Mutating a nanobody against a bacterial PIN domain protein

The target is a bacterial PIN domain-containing protein: MELMLDNNIVLDHIQRREPFYELSRRACLLGIVGEANTYISVSMLTDLFYLLRKDFGSNGAQAMLENNLSFLKLVSVTPEDAQVALRARWNDFEDCLVARCAEKIGADYIVTRNVKDFAASKVEAVTPEELFARLEQQGFIYEEIDW

The binder starts as this nanobody, numbered sequentially along its chain: QVQLQESGGGLVQAGGSLRLSCAASGNTDSIKNVGWYRQAPGKERELVASILGRILAYYADSVKGRFTISRDNAKNTVYLQMNSLKPEDTAVYYCAAAARFLNPRDISSEDAYDYWGQGTQVTVSS

The predicted pose of the binder on its target:
Amino acid sequence: MELMLDNNIVLDHIQRREPFYELSRRACLLGIVGEANTYISVSMLTDLFYLLRKDFGSNGAQAMLENNLSFLKLVSVTPEDAQVALRARWNDFEDCLVARCAEKIGADYIVTRNVKDFAASKVEAVTPEELFARLEQQGFIYEEIDW
Amino acid sequence: QVQLQESGGGLVQAGGSLRLSCAASGNTDSIKNVGWYRQAPGKERELVASILGRILAYYADSVKGRFTISRDNAKNTVYLQMNSLKPEDTAVYYCAAAARFLNPRDISSEDAYDYWGQGTQVTVSS
Repeated sequence: MELMLDNNIVLDHIQRREPFYELSRRACLLGIVGEANTYISVSMLTDLFYLLRKDFGSNGAQAMLENNLSFLKLVSVTPEDAQVALRARWNDFEDCLVARCAEKIGADYIVTRNVKDFAASKVEAVTPEELFARLEQQGFIYEEIDW
Repeated sequence: QVQLQESGGGLVQAGGSLRLSCAASGNTDSIKNVGWYRQAPGKERELVASILGRILAYYADSVKGRFTISRDNAKNTVYLQMNSLKPEDTAVYYCAAAARFLNPRDISSEDAYDYWGQGTQVTVSS
């Protein structure tokens, strides 16, 4: 299962952002334990650094991002990707780049708190709650089995 | 390097319960996923339930709500609790294990499982 994660899902996990923490953590946990492949684009790293730097400084933010790359797979953003996204004329260009990256990796879902932002995406966008509901429909139940 | 041994099969009346056990021995630290397959006479082997790793469990539609997969870490044993048994559940049940975490796309592929038990017969009489 291939999951493109929105920045807010990653931030919810890293910063324990209530009330979103528990469900966003579960989506990230699938990548952490290797039961899914979880992805962010390279362009999302700059946004994450900007937001984390405010609280943790430059060295702290970079260390946190490096640790999270153990489970977050990076998707390159090419000049072609930028040109495709600009021609698409989405209201939010950055979200269009995320959707383009999701297509490139053959993502099953884009995981986001704001599914409406991805309404024009070819890859289905779901909230963490919707992700686990879709998994349950496929027979997969979240249990946190301790080994 | 890993051996799996099923137990707990037998004859039971419809509506009854059984608990299957899959005891692992050998290099058990290498095991990342454990599942239960079954094969009825004249049918293909099917995945019944699986623990993917640490947080997801899979159940086939035919057994949802009736079967529960669980693990006892102290005993290196995976269980399949089978409640409300039906004659259609009559099959040989196989424990299977993978040396890697399985993606939901791969869970039902027999080729993804590195180790197999010998099977245990479950017979549900009407």

Nothing here has been measured in a laboratory; all structures and effects on binding are predictions.

If the binder carries A57I, in CDR2, is its binding predicted to get stronger? Yes, it is. Ala57 makes a backbone-to-backbone hydrogen bond with the target's Ile141. Isoleucine keeps that bond and also rests against target Ile141, Glu143 and Ile145, although binder Ile51 loses touch with Ile145. The larger, branched side chain probably buries more nonpolar surface while suiting a strand-like backbone. This variant becomes the current lead.

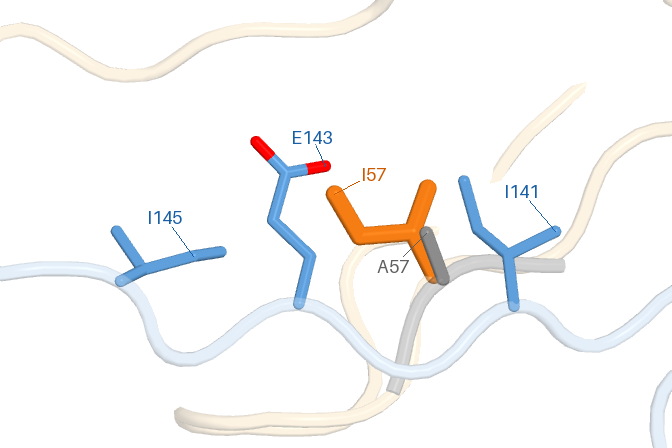
A57I with the old side chain in gray, the new one in orange, and target Ile141, Glu143 and Ile145 in blue. In every panel, a dashed line is a polar contact in that particular model; the discussion ignores those that don't recur across predictions.

Does L102I, in CDR3, reduce the predicted affinity? No, it leaves it about as it is. Leu102 only grazes the target's Glu35, and isoleucine finds no lasting partner. Elsewhere, some contacts come and others go, mostly around target Trp147. Position 102 seems too peripheral for this swap to matter, and leucine stays.

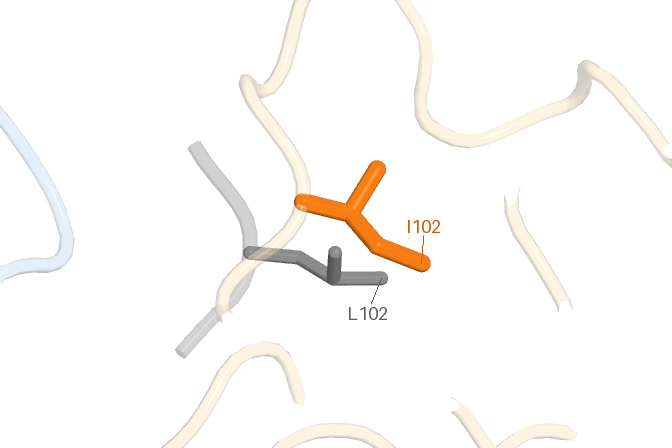
L102I, with no target residue near enough to be drawn.

What happens to modelled binding with G53L, in CDR2? It gets much weaker. Gly53 brushes the target's Glu35 and Trp147, whereas leucine lies against Val33 and Glu35 and hydrogen-bonds through its backbone to Glu35 and Trp147. These added contacts do not explain the loss. The loop may need glycine's small size or backbone freedom, and the mutation is dropped.

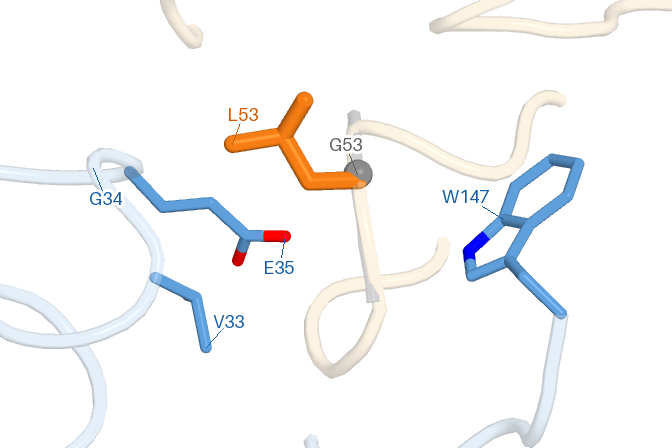
G53L beside target Val33, Gly34, Glu35 and Trp147.

Would V34I, in CDR1, strengthen predicted binding? No, it stays about the same. Neither valine nor isoleucine holds a persistent contact with the target here. Binder Ile51 picks up target Ile145 and binder Phe101 picks up target Gly34, without evident benefit. The current lead keeps its valine.

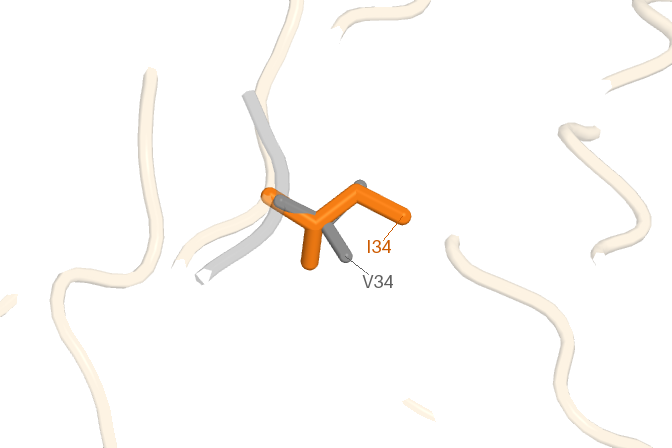
V34I, with no target residue within drawing range.

Does L56R, in CDR2, lower the computed affinity? Yes, sharply. Leu56 sits against Leu30 in a target helix, while its backbone hydrogen-bonds to target Glu35. With arginine the binder has no reliable modelled placement, so new contacts cannot be described. A charged group is probably a poor replacement in this leucine-to-leucine contact, even with a glutamate nearby.

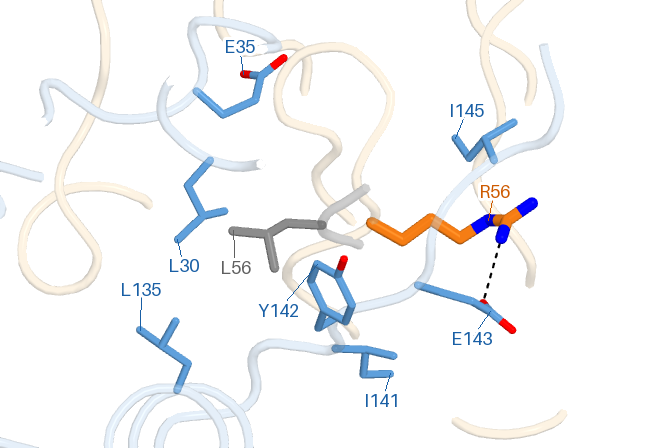
L56R among target residues including Leu30, Glu35, Leu135 and Tyr142.

What does L56N do to predicted binding? It weakens it greatly. The binder's position again becomes uncertain, leaving no dependable counterpart to the contacts of Leu56 with target Leu30 and Glu35. Asparagine is neutral and close to leucine in size, so the likely problem shared with arginine is polarity at a hydrophobic spot. Leu56 stays.

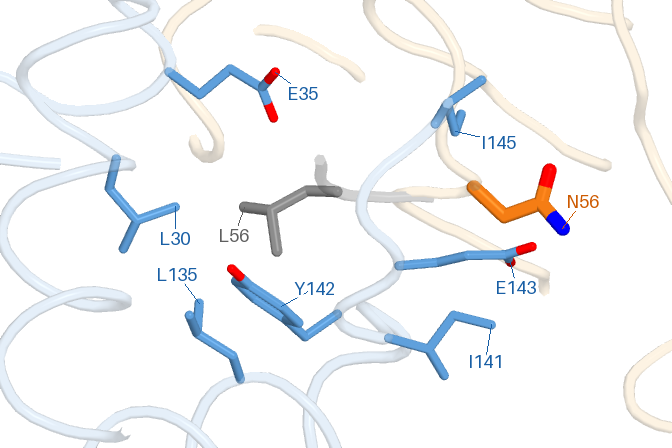
L56N, laid onto the earlier design's pose, near target Leu30, Glu35, Leu135 and Tyr142.

If the binder carries I107V, in CDR3, is it expected to bind more tightly? Yes, it is. Both isoleucine and valine lean on the target's Phe140, so the contacts offer no clear reason. The shorter side chain may simply fit more easily against the ring. The current lead is now A57I/I107V.

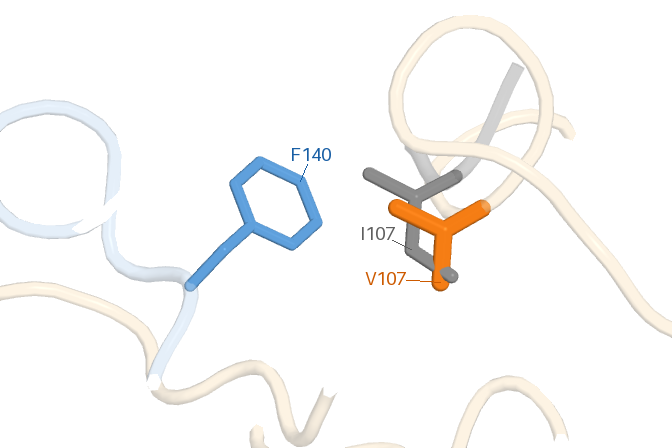
I107V next to target Phe140.

Does G53L reduce predicted affinity with Val107 in place? Yes, and again by a wide margin. Glycine's faint contact with target Glu35 gives way to leucine's contacts with Val33 and Glu35, including a backbone hydrogen bond to the latter. Binder Arg105 also loses target Met1. Seeing the loss in both backgrounds suggests that the trouble lies at position 53 itself.

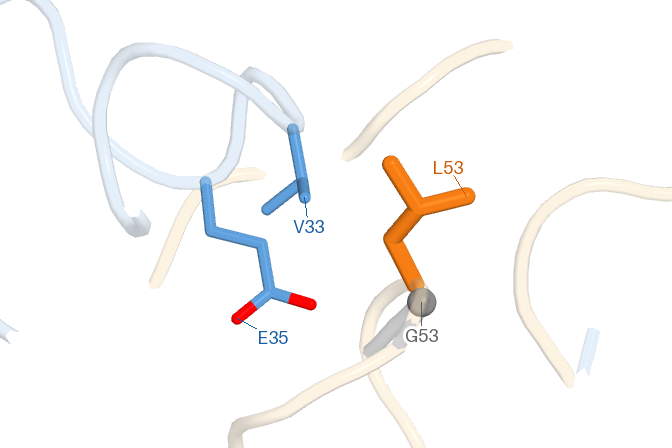
G53L beside target Val33 and Glu35.

What happens to computed binding if we go with L52H, in CDR2? It falls steeply. Leu52 touches both Glu35 and Phe140 of the target, while histidine retains only Phe140, and binder Arg105 parts from target Met1. A flat, polar ring probably fills the space between Glu35 and Phe140 less well than leucine does, and it is not kept.

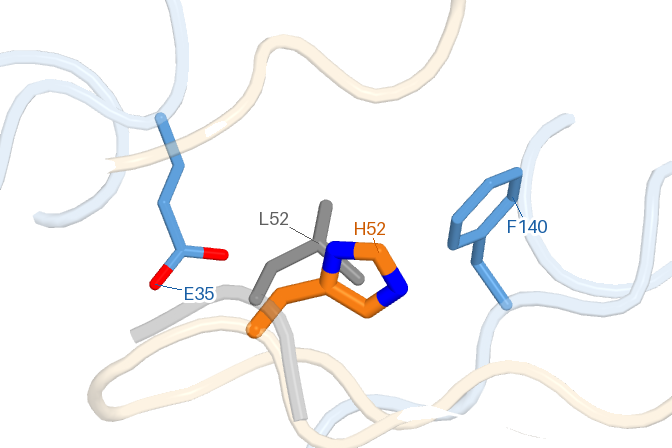
L52H with target Glu35 and Phe140.

Would Y58S, in CDR2, make predicted binding stronger? No, it would become far weaker. Tyr58 covers the target's Gly139 and Phe140, and with serine the binding arrangement cannot be predicted with confidence. The small side chain presumably cannot replace the broad surface that tyrosine lays over those residues.

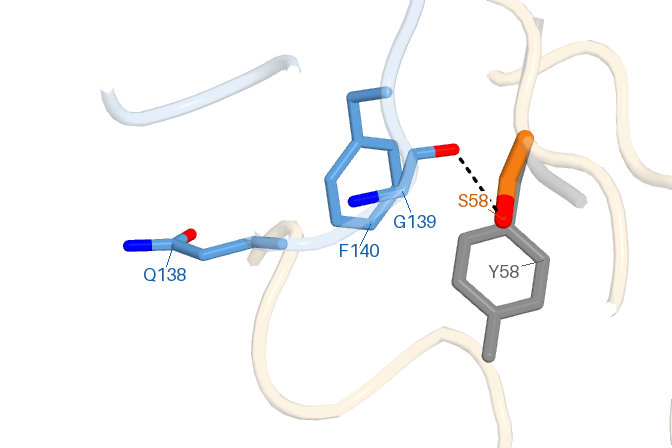
Y58S near target Gln138, Gly139 and Phe140.

Does G53S reduce the modelled affinity? Yes, it does, though less severely than leucine. Where glycine scarcely reaches target Glu35, serine nestles against it and hydrogen-bonds through both backbone and side chain. Once more the contacts fail to explain the result. That even a small side chain carries a cost supports the idea of a tight space or a backbone shape suited to glycine. Gly53 stays.

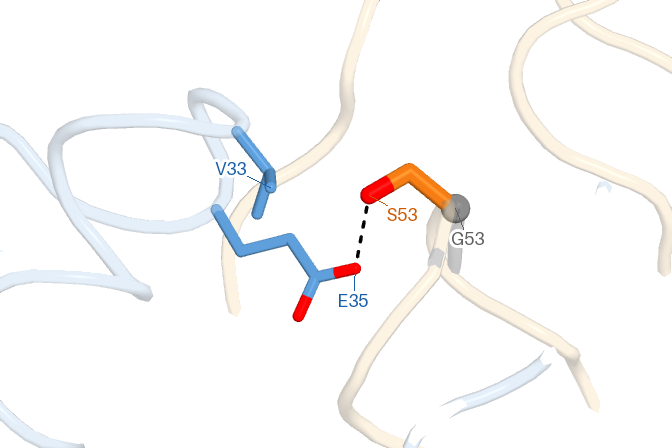
G53S beside target Val33 and Glu35.

What happens to predicted binding with P104V, in CDR3? It improves. Valine keeps proline's contacts with target Met1, Leu135 and Phe140 and adds a backbone-to-backbone hydrogen bond with Glu35. Elsewhere, binder Val34 gains target Trp147 and binder Arg105 loses Met1. Proline lacks a backbone amide hydrogen, so valine plausibly helps by supplying one while remaining hydrophobic. The current lead becomes A57I/P104V/I107V.

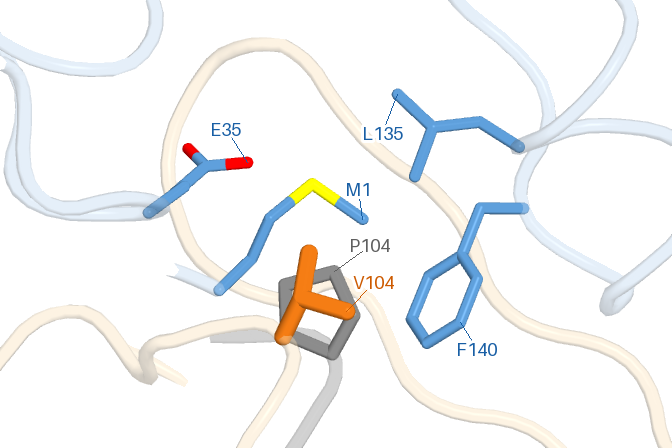
P104V with target Met1, Glu35, Leu135 and Phe140.

If the binder carries N103L, in CDR3, does modelled binding strengthen? No, it weakens greatly. Asn103 hydrogen-bonds to the backbone of target Met1 and touches Glu35 and Ala36. Leucine keeps the latter contacts but cannot make that bond. Binder Leu56 and Phe101 also lose their contacts with target Glu35 and Val33, respectively. The asparagine probably helps hold the loop in place, and it stays.

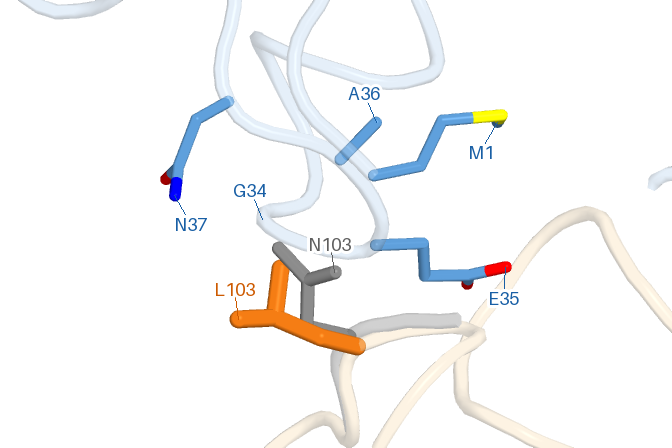
N103L near target Met1, Gly34, Glu35, Ala36 and Asn37.

Does R54L, in CDR2, cost any predicted affinity? No, it is roughly unchanged. Like arginine, leucine touches target Val33 and hydrogen-bonds through its backbone to Glu35 and Ile145. It adds a contact with target Trp147, while binder Val34 loses one. This position appears to rely more on its backbone than on its charge. The current lead retains Arg54.

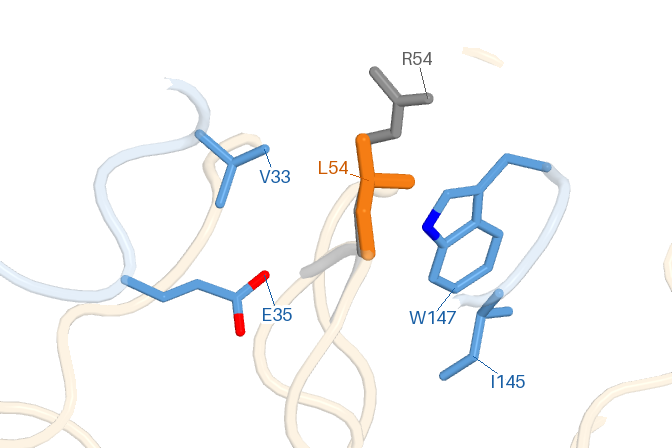
R54L with target Val33, Glu35, Ile145 and Trp147.

What becomes of computed binding with Y58I? It gets much weaker. Isoleucine still meets target Phe140 but gives up tyrosine's contact with Gly139. Taken with the serine variant, this suggests that hydrophobicity alone is insufficient and that the reach and flat face of the ring matter. Tyr58 stays.

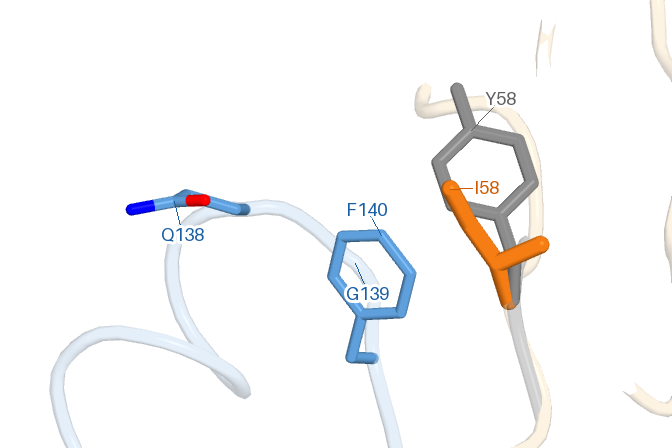
Y58I near target Gln138, Gly139 and Phe140.

The best design overall is A57I/P104V/I107V, with a confidently modelled interface and far better predicted binding than the starting nanobody: QVQLQESGGGLVQAGGSLRLSCAASGNTDSIKNVGWYRQAPGKERELVASILGRILIYYADSVKGRFTISRDNAKNTVYLQMNSLKPEDTAVYYCAAAARFLNVRDVSSEDAYDYWGQGTQVTVSS

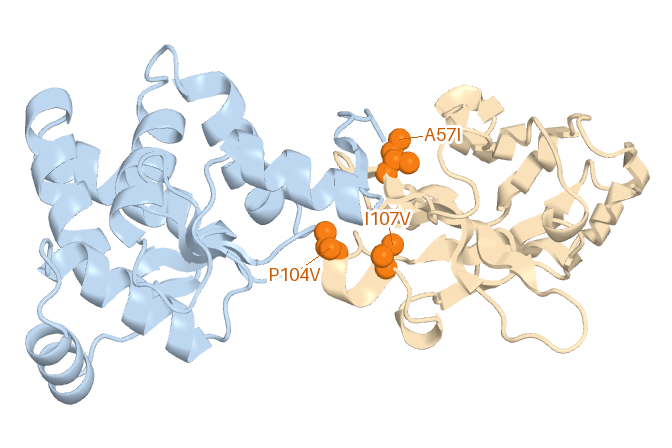
The final complex, with the target in pale blue, the binder in pale orange and side chains that differ from the start as orange spheres.

So what does this target want from a binder? The predictions favor a CDR2 whose backbone pairs with the target's Gly139 to Ile145 stretch, through binder positions 54, 55, 57 and 59, and also hydrogen-bonds to target Glu35. On that backbone, they favor leucine at 52 against Glu35 and Phe140, glycine at 53, leucine at 56 against Leu30, isoleucine at 57 over Glu143 and Ile145, and tyrosine's ring at 58 over Gly139 and Phe140.

In CDR3, they favor asparagine at 103 to bond with the backbone of target Met1, and valines at 104 and 107 against target Phe140, with the backbone at 104 free to bond with Glu35. Binder positions 34, 54 and 102 tolerate the swaps tried, without gain. The changes they argue against are adding a side chain at 53, putting polar residues at 52 or 56, removing the ring at 58 and losing the hydrogen bond at 103, even when a replacement appears to make more contacts.